A binder for this site on the Uma2 family endonuclease from Stackebrandtia albiflava had to satisfy several kinds of chemistry at once. A strand offered backbone groups for hydrogen bonding, a neighbouring helical stretch mixed aliphatic side chains with aspartate and histidine, and the surrounding loops presented prolines, a tyrosine and a pair of arginines.

Target sequence: MTLPDHDTDRPPADLLDLFHHIDAHTPPGYRTQLIDQEITVTPPPQGDHEEIISSVILAVAASAGGTRWTAAPNKGLITPRGRFIPDITLAPKGTFRGAPPWADPAGVELVCEVTSRRADTDRDVKRLGYAQAGIPLYLLIDRDNDHAVLYSQPDDTDYQAEHTVKFGGELTIPAPVDTTIDTTEFP

Starting binder, a 90-residue minibinder: DDDNEFKITVPLGDEILIFIFINKNGKEFKVRIRIEPDDDDDDDDVTLTLNIPLDDFDEIIVYIMLDGGKVIAEGDANDDGKVEFEDEDD

Co-folded model of the target and the binder:
């Protein structure tokens, strides 16, 4: 009998123990993530990063159905590739009520990552993890190349579709989010 | 908690620290930490304080690495949770 090797995607218990210990004791504002069995600790985001996050959240809030959403800026998600904290997690209002700090992504409609201007060795792993978690939409705001990429149509491996808008253009997030994001002022 | 406090001071402040924790069975755990410069320090030194369960590990190796992947220093943590780094050109 040969089953898929899904059990190798679960982190070992001793790694999880160390991860949770470090996560519980990091300085305020730092974020601890588990990315392909490597514990990664990163500093608080810089102001330009925060301006982009705020612009996306406010665009969702201003949309016609905006009050239906929770836009969580610091929610830990359990994915097949690790434990990630997207810059924005969008899910129906109430989805995270009572949820633990590290939650199953069921119900999440969109996640958004804004790149730092540092080396980005984690970008591909995160995209694959979000797709394998079944998150329908992944918005990457790529400050290195001044464009936004909307990934969609996840399968068991990766997203099968993408749409790119250069900064200065409008990015339309499709149903059910139905939001237009103006990227003209992105730093 | 009393006790597993681990302090590292790095001179540049825009680097990546790579910790290799080795437990009593020889198993390795890798932790990567990106450092933010300390705005209050004119000398560009940055101090990061971590709480690490030091008694669980026989050895903790710390590398300082630039964004391009070049390791510029390596050190071992002592029993007090302090690291002495050696320059690669020593």
């Amino acid at each position: 009998m040969t089953l898929p090797d899904h059990d190798t995607d679960r982190p070992p218990a001793d790694l999880l123990d160390l991860f949770h210990h470090i996560d519980a004791h990091t300085p305020p504002g730092y974020r601890t993530q588990l990315i392909d069995q490597e514990i990664t600790v990163t500093p608080p985001p810089q102001g330009d990063h925060e301006e982009i996050i705020s612009s996306v959240i406010l665009a969702v809030a201003a949309s016609a159905g905006g009050t239906r959403w929770t836009a969580a800026p610091n929610k830990g998600l359990i994915t097949p590739r690790g434990r990630f904290i997207p810059d924005i997690t969008l899910a129906p209002k109430g989805t995270f009520r009572g949820a633990p700090p590290w939650a199953d992504p069921a119900g999440v409609e969109l996640v958004c990552e804004v790149t730092s201007r540092r080396a980005d060795t984690d970008r591909d792993v995160k995209r694959l993890g979000y797709a394998q978690a079944g998150i329908p939409l992944y918005l990457l705001i790529d400050r290195d190349n001044d464009h936004a990429v909307l990934y969609s149509q996840p399968d068991d491996t990766d997203y099968q579709a993408e749409h790119t808008v250069k900064f200065g253009g409008e990015l339309t997030i499709p149903a059910p989010v139905d939001t237009t994001i103006d990227t003209t002022e992105f730093p | 908690d009393d006790d597993n406090e681990f302090k590292i001071t790095v001179p540049l402040g825009d680097e990546i620290l790579i910790f290799i924790f080795i437990n009593k069975n020889g198993k390795e755990f890798k932790v990567r930490i990106r450092i933010e410069p300390d705005d209050d320090d004119d000398d560009d030194d940055v101090t990061l304080t971590l709480n690490i369960p030091l008694d669980d590990f026989d050895e903790i190796i710390v590398y300082i690495m630039l964004d391009g992947g070049k390791v510029i220093a390596e050190g071992d943590a002592n029993d007090d949770g302090k690291v002495e780094f050696e320059d690669e050109d020593d």

All structures and effects on binding were computed by a predictive model, and none was measured. At the start, the binder's third strand paired with the backbone of target I39 and V41, while its fourth strand and the following loop reached toward target L18, H21, I22 and H25. Each design below was made from the incumbent, the best design up to that point, and compared with it.

## Design 1: R34I+N51R

Binder R34, on the third strand, paired with the backbone of target V41 and lay against P43 and the similarly charged R118. Binder N51, on the fourth strand, touched target H25 and bonded to H21 through both backbone and side chain. With R34I+N51R, predicted binding was essentially unchanged, so the starting design remained the incumbent.

Both backbone bonds survived. I34 no longer met target R118, R51 lost the side-chain bond to target H21, and binder K30 gained a salt bridge to target E38. Gains and losses may have cancelled.

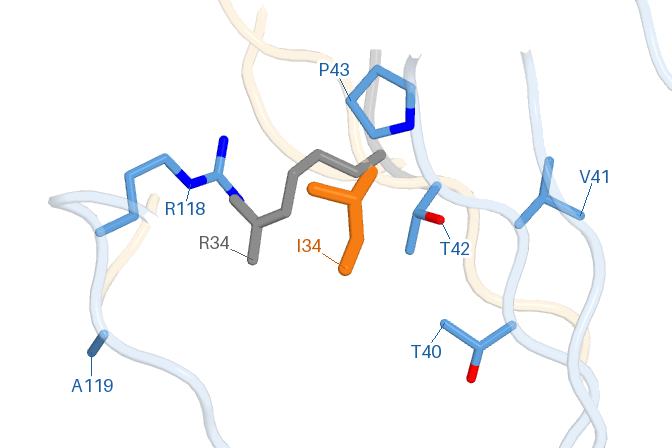
R34I is shown with the old side chain in gray, the new one in orange, and target residues including V41, P43 and R118 in blue. These views use one predicted model apiece and draw its polar contacts as dashes; the text counts only contacts that most of the models share.

## Design 2: D3P+F29Y

Binder D3 sat in a loop without lasting target contact, whereas F29, on the third strand, rested on target D14, L15 and L18. The modelled interface improved with D3P+F29Y, and both mutations were carried forward.

Y29 lay against target P12, D14 and L15 and hydrogen bonded to D14. Binder N23 also bonded to that aspartate, and binder F21 reached target L18, although binder K27 lost its salt bridge and V31 its contact with target I22. Tyrosine plausibly suited this partly polar patch by adding a hydroxyl to an aromatic ring. P3 made no lasting contact, but its contribution could not be separated.

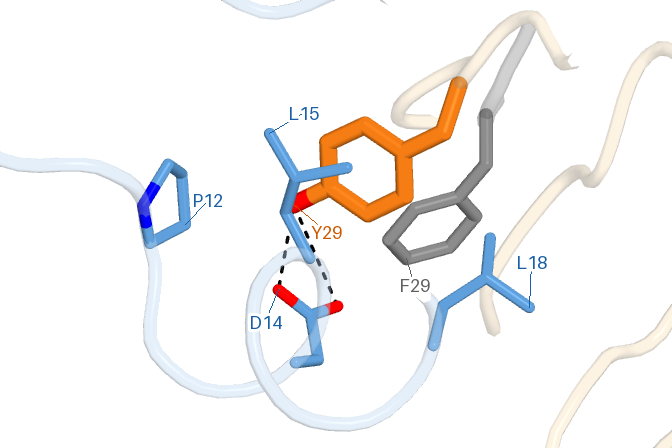
F29Y is shown beside target P12, D14, L15 and L18.

## Design 3: N51I

N51I replaced the binder amide that bonded to target H21 and touched H25 with a branched hydrocarbon. This mutation was expected to hurt and was not kept. I51 preserved the backbone bond and the H25 contact, making the missing side-chain hydrogen bond the likely cost.

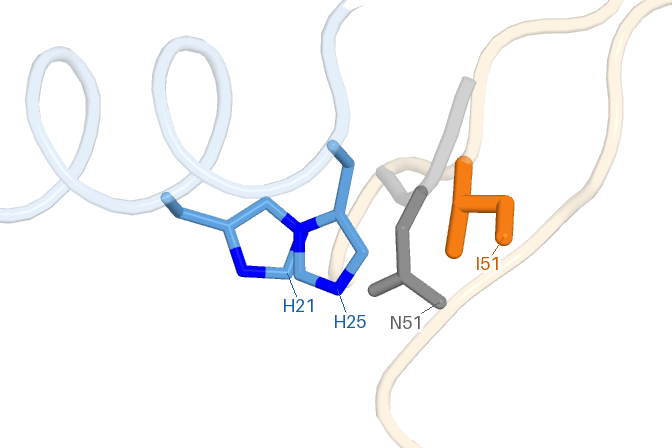
N51I is shown with target H21 and H25.

## Design 4: N51T+N78G

Binder N51, the partner of target H21 and H25, became threonine, while N78, on the sixth strand and without regular target contact, became glycine. By the model, the design was less likely to bind, and the incumbent stood.

T51 lacked the side-chain bond to target H21, perhaps because its shorter side chain could not reach. Binder L48 gained contact with target P27. Glycine might also have loosened its strand, so neither mutation could take sole blame.

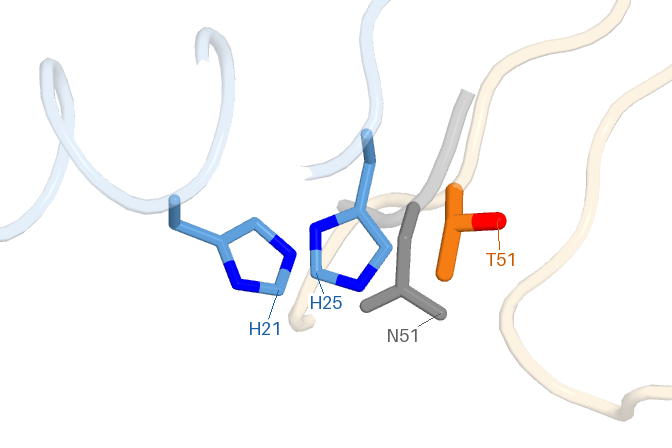
N51T appears next to target H21 and H25.

## Design 5: P53S

Binder P53, in the loop after the fourth strand, nestled against target L18 and H21. P53S was expected to be a weaker binder and was set aside. Serine left L18 and only grazed H21, and binder N51 lost its side-chain bond to that histidine. The proline ring probably both supplied nonpolar surface and held the loop in shape.

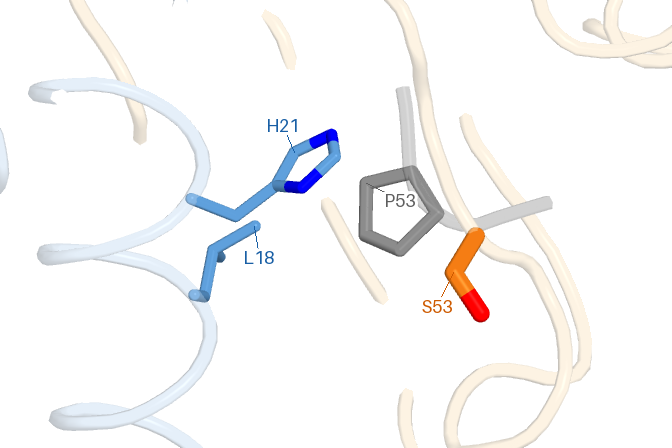
P53S is shown with target L18 and H21.

## Design 6: I33S+F57I

Binder I33, on the third strand, contacted target V41, and the binder's loop residue F57 covered target L18. With I33S+F57I, the modelled interface deteriorated sharply, and both mutations were discarded.

The model could no longer place the binder reliably, so new contacts could not be read. Loss of nonpolar packing was a reasonable explanation, but the share of each mutation was unknown.

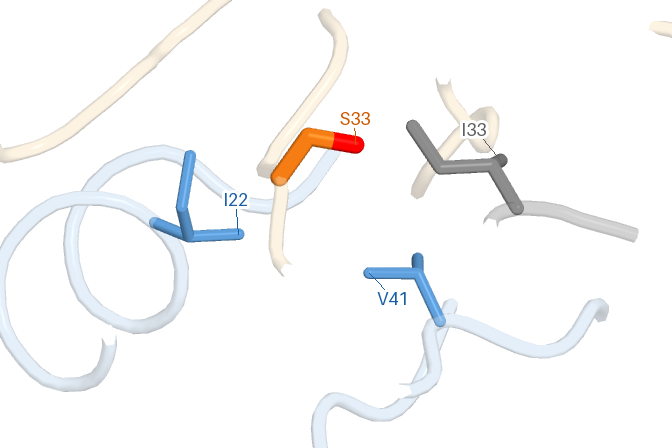
I33S is shown near target I22 and V41, with the variant laid onto the incumbent's pose.

## Design 7: I22A+N23V

On the binder's second strand, I22 had no persistent target contact, while N23 hydrogen bonded to target D14. The model rated I22A+N23V much less likely to bind, leaving the incumbent in place.

Neither new residue held a target contact, and the binder shifted. Binder F21 left target L18 and binder R34 left target P43, although new contacts included a salt bridge from binder E15 to target R118. Either the lost hydrogen bond or disturbed packing within the binder could have caused the movement.

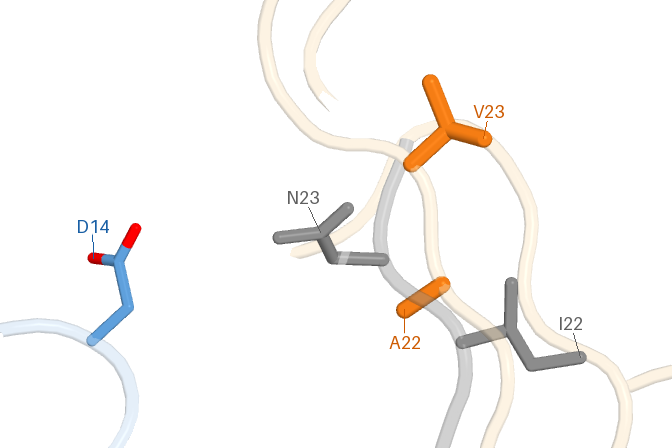
I22A+N23V is shown with target D14.

## Design 8: V31Y

Binder V31 lay on the third strand against target I39, and V31Y put a much larger side chain there. The change was expected to hurt, so valine stayed. Y31 contacted target D14, L15 and L18 instead, with the binder docked differently. The ring apparently did not fit the space that valine had occupied.

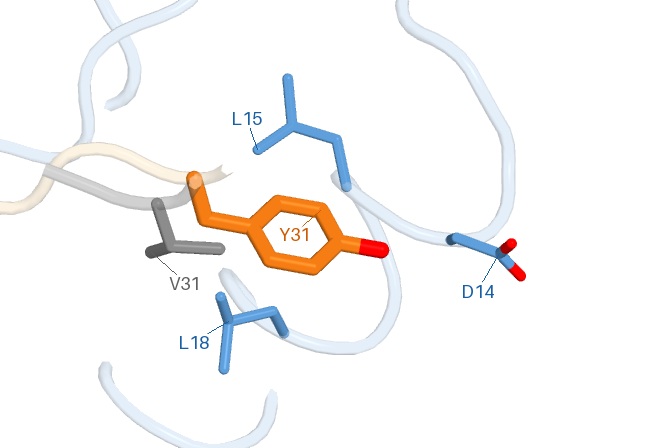
V31Y is shown with target D14, L15 and L18, with the old binder laid onto the new pose.

## Design 9: F21W

F21W enlarged the aromatic residue on the binder's second strand that touched target L18. The result was expected to be a far weaker binder and was dropped.

W21 found no stable partner on the target, and the binder moved, separating its N23, R34 and F57 from target D14, P43 and L18, respectively. The indole was probably too bulky for this position.

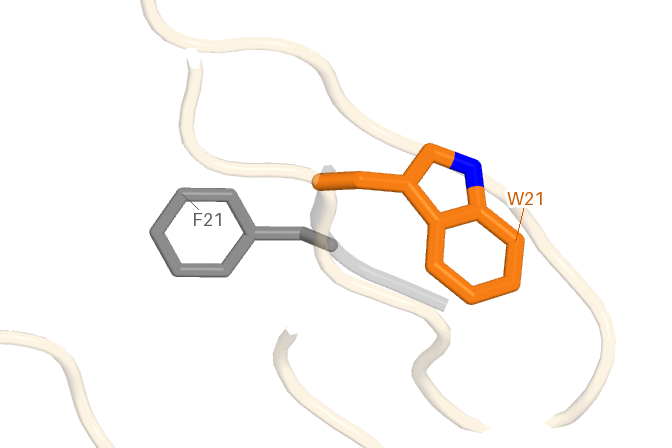
F21W is shown with the old binder laid onto the new pose and no target residue close enough to draw.

## Design 10: V31E

V31E introduced a carboxylate where binder valine had met target I39. Binding became much less likely, by the model, and the incumbent was retained.

No trustworthy arrangement of the complex emerged. Burying a charge among nonpolar groups is costly, which may explain the result. Together with V31Y, it suggested that this position needed a side chain both compact and hydrophobic.

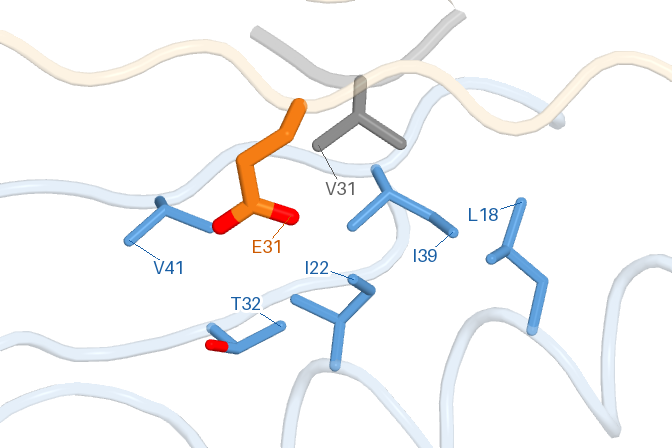
V31E is shown among target L18, I22, T32, I39 and V41, with the variant laid onto the incumbent's pose.

## Design 11: P53N

P53N exchanged the binder proline lying on target L18 and H21 for a polar amide. The modelled interface deteriorated severely, and proline was kept.

Like serine, asparagine only brushed target H21, and binder N51 lost its side-chain bond. Binder N23 also lost its bond to target D14, while contacts gained elsewhere, including binder Y29 on target L18, evidently did not compensate. Both replacements pointed to a need for proline's rigid, nonpolar ring.

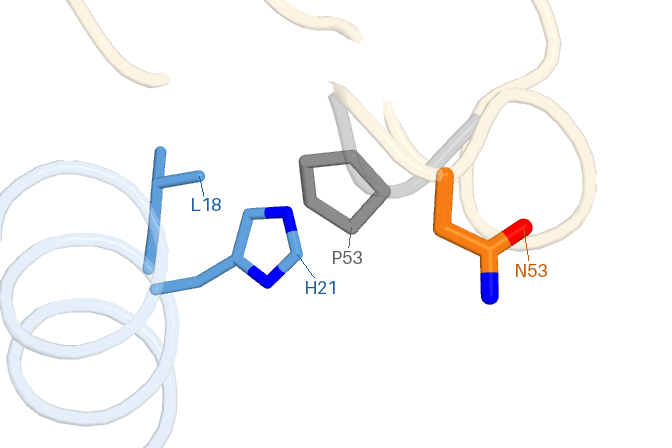
P53N appears beside target L18 and H21.

## Design 12: L48F

Binder L48, on the fourth strand, made only glancing contact with target Y30. L48F was expected to help, and this design became the incumbent.

F48 lay against both P27 and Y30 of the target, and binder L50 gained contact with target I22. The larger, flat side chain probably filled a gap, and proline and tyrosine rings are both good partners for an aromatic face.

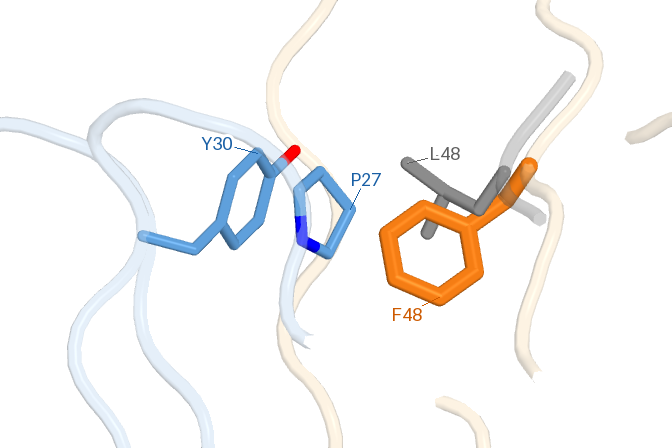
L48F is shown with target P27 and Y30.

## Design 13: N51T+D67E

Threonine again replaced binder N51 beside target H21 and H25, while binder D67, a loop residue just within reach of target R118, was lengthened to glutamate. The modelled interface was about as good as before, and neither mutation was adopted.

T51 again lacked the side-chain bond to target H21, but E67 formed a salt bridge with target R118, and binder L50 touched target H25. The added attraction may have offset the lost bond, although neither mutation was tested alone.

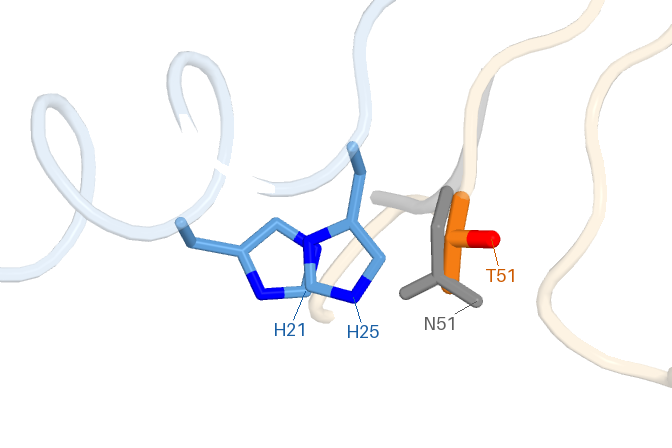
N51T is drawn with target H21 and H25.

## Design 14: R34E

Binder R34 still paired with the backbone of target V41, touched P43 and sat near the positive R118. R34E reversed its charge. The design was expected to be a stronger binder and took over as incumbent.

E34 kept the backbone bond, lay against target T42 and R117, and formed a salt bridge with R117, to which binder D14 gained a backbone hydrogen bond. There were costs: binder R32 traded its salt bridge with target E38 for a place near R118, binder L50 left target I22, and binder N51 lost its backbone bond. Since the design containing R34I had been neutral, supplying an opposite charge may have mattered more than removing repulsion, though N51R clouded that comparison.

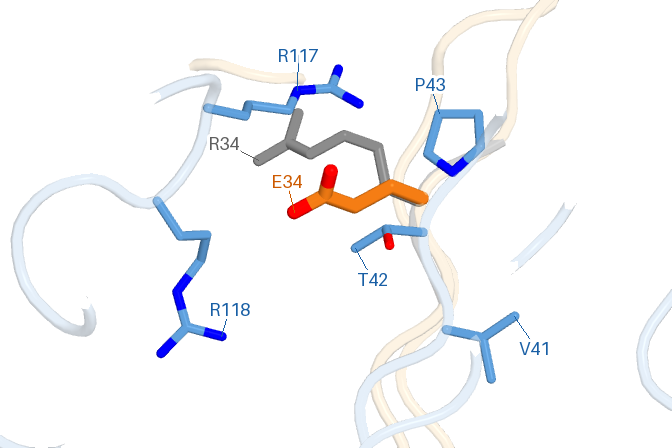
R34E is shown with target V41, T42, P43, R117 and R118.

## Design 15: F48V

F48V shrank the binder side chain that spanned target P27 and Y30. The modelled interface deteriorated, so phenylalanine remained. V48 held no contact with the target, and binder E36 lost a backbone hydrogen bond to target Y30. Valine, leucine and phenylalanine together suggested that reach mattered here.

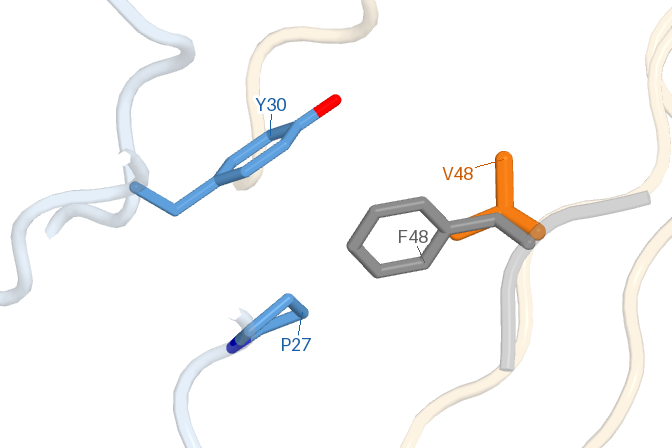
F48V appears with target P27 and Y30.

## Design 16: K30T+I33V

On the binder's third strand, K30 formed a salt bridge with target E38 and paired with the backbone of I39, while I33 touched target V41. K30T+I33V was expected neither to help nor to hurt, and the incumbent stood.

T30 lost the salt bridge but kept the E38 contact and the backbone bond. V33 still met target V41, and binder L50 regained target I22. The salt bridge thus seemed dispensable, at least in this combination.

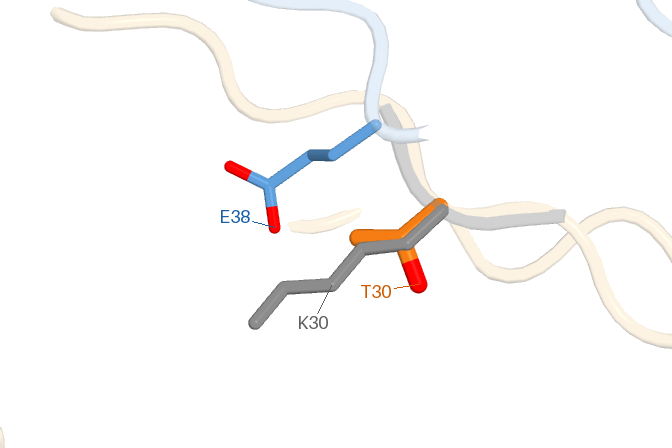
K30T is shown beside target E38.

## The final design and what the target wanted

The best design was Design 14, carrying D3P+F29Y+R34E+L48F. It was expected to be a far stronger binder than the start, and its interface was predicted with confidence.

Final sequence: DDPNEFKITVPLGDEILIFIFINKNGKEYKVRIEIEPDDDDDDDDVTFTLNIPLDDFDEIIVYIMLDGGKVIAEGDANDDGKVEFEDEDD

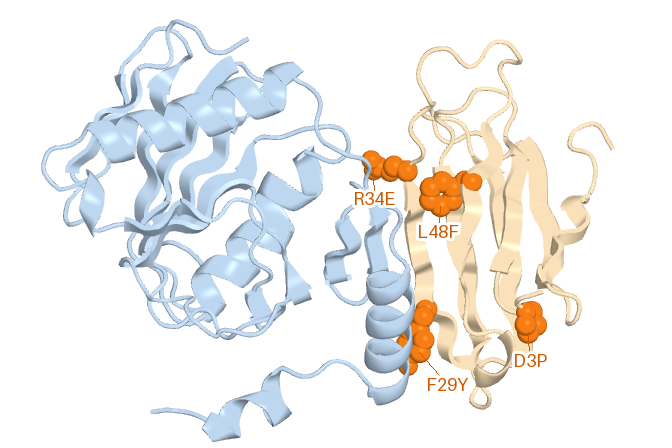
The whole final complex is shown with the target in pale blue, the binder in pale orange, and the side chains of D3P+F29Y+R34E+L48F as orange spheres.

The predictions favored a binder strand whose positions 30, 32 and 34 paired with the backbone of target I39 and V41, with compact valine at 31 and a branched hydrocarbon at 33. Around this core, they favored glutamate at binder position 34 facing target R117, and phenylalanine at 48 reaching target P27 and Y30. Along the helix, the preferred design covered target L18 with binder F21, P53 and F57, and offered hydrogen bonds from binder N23 and Y29 to target D14 and from binder N51 to target H21.

The changes to avoid in the binder, by the model, were bulk or charge at 31, tryptophan at 21, a short side chain at 48 and polar replacements for P53. Designs that gave up N51 at best broke even, and the pairs I33S+F57I and I22A+N23V were strongly disfavored.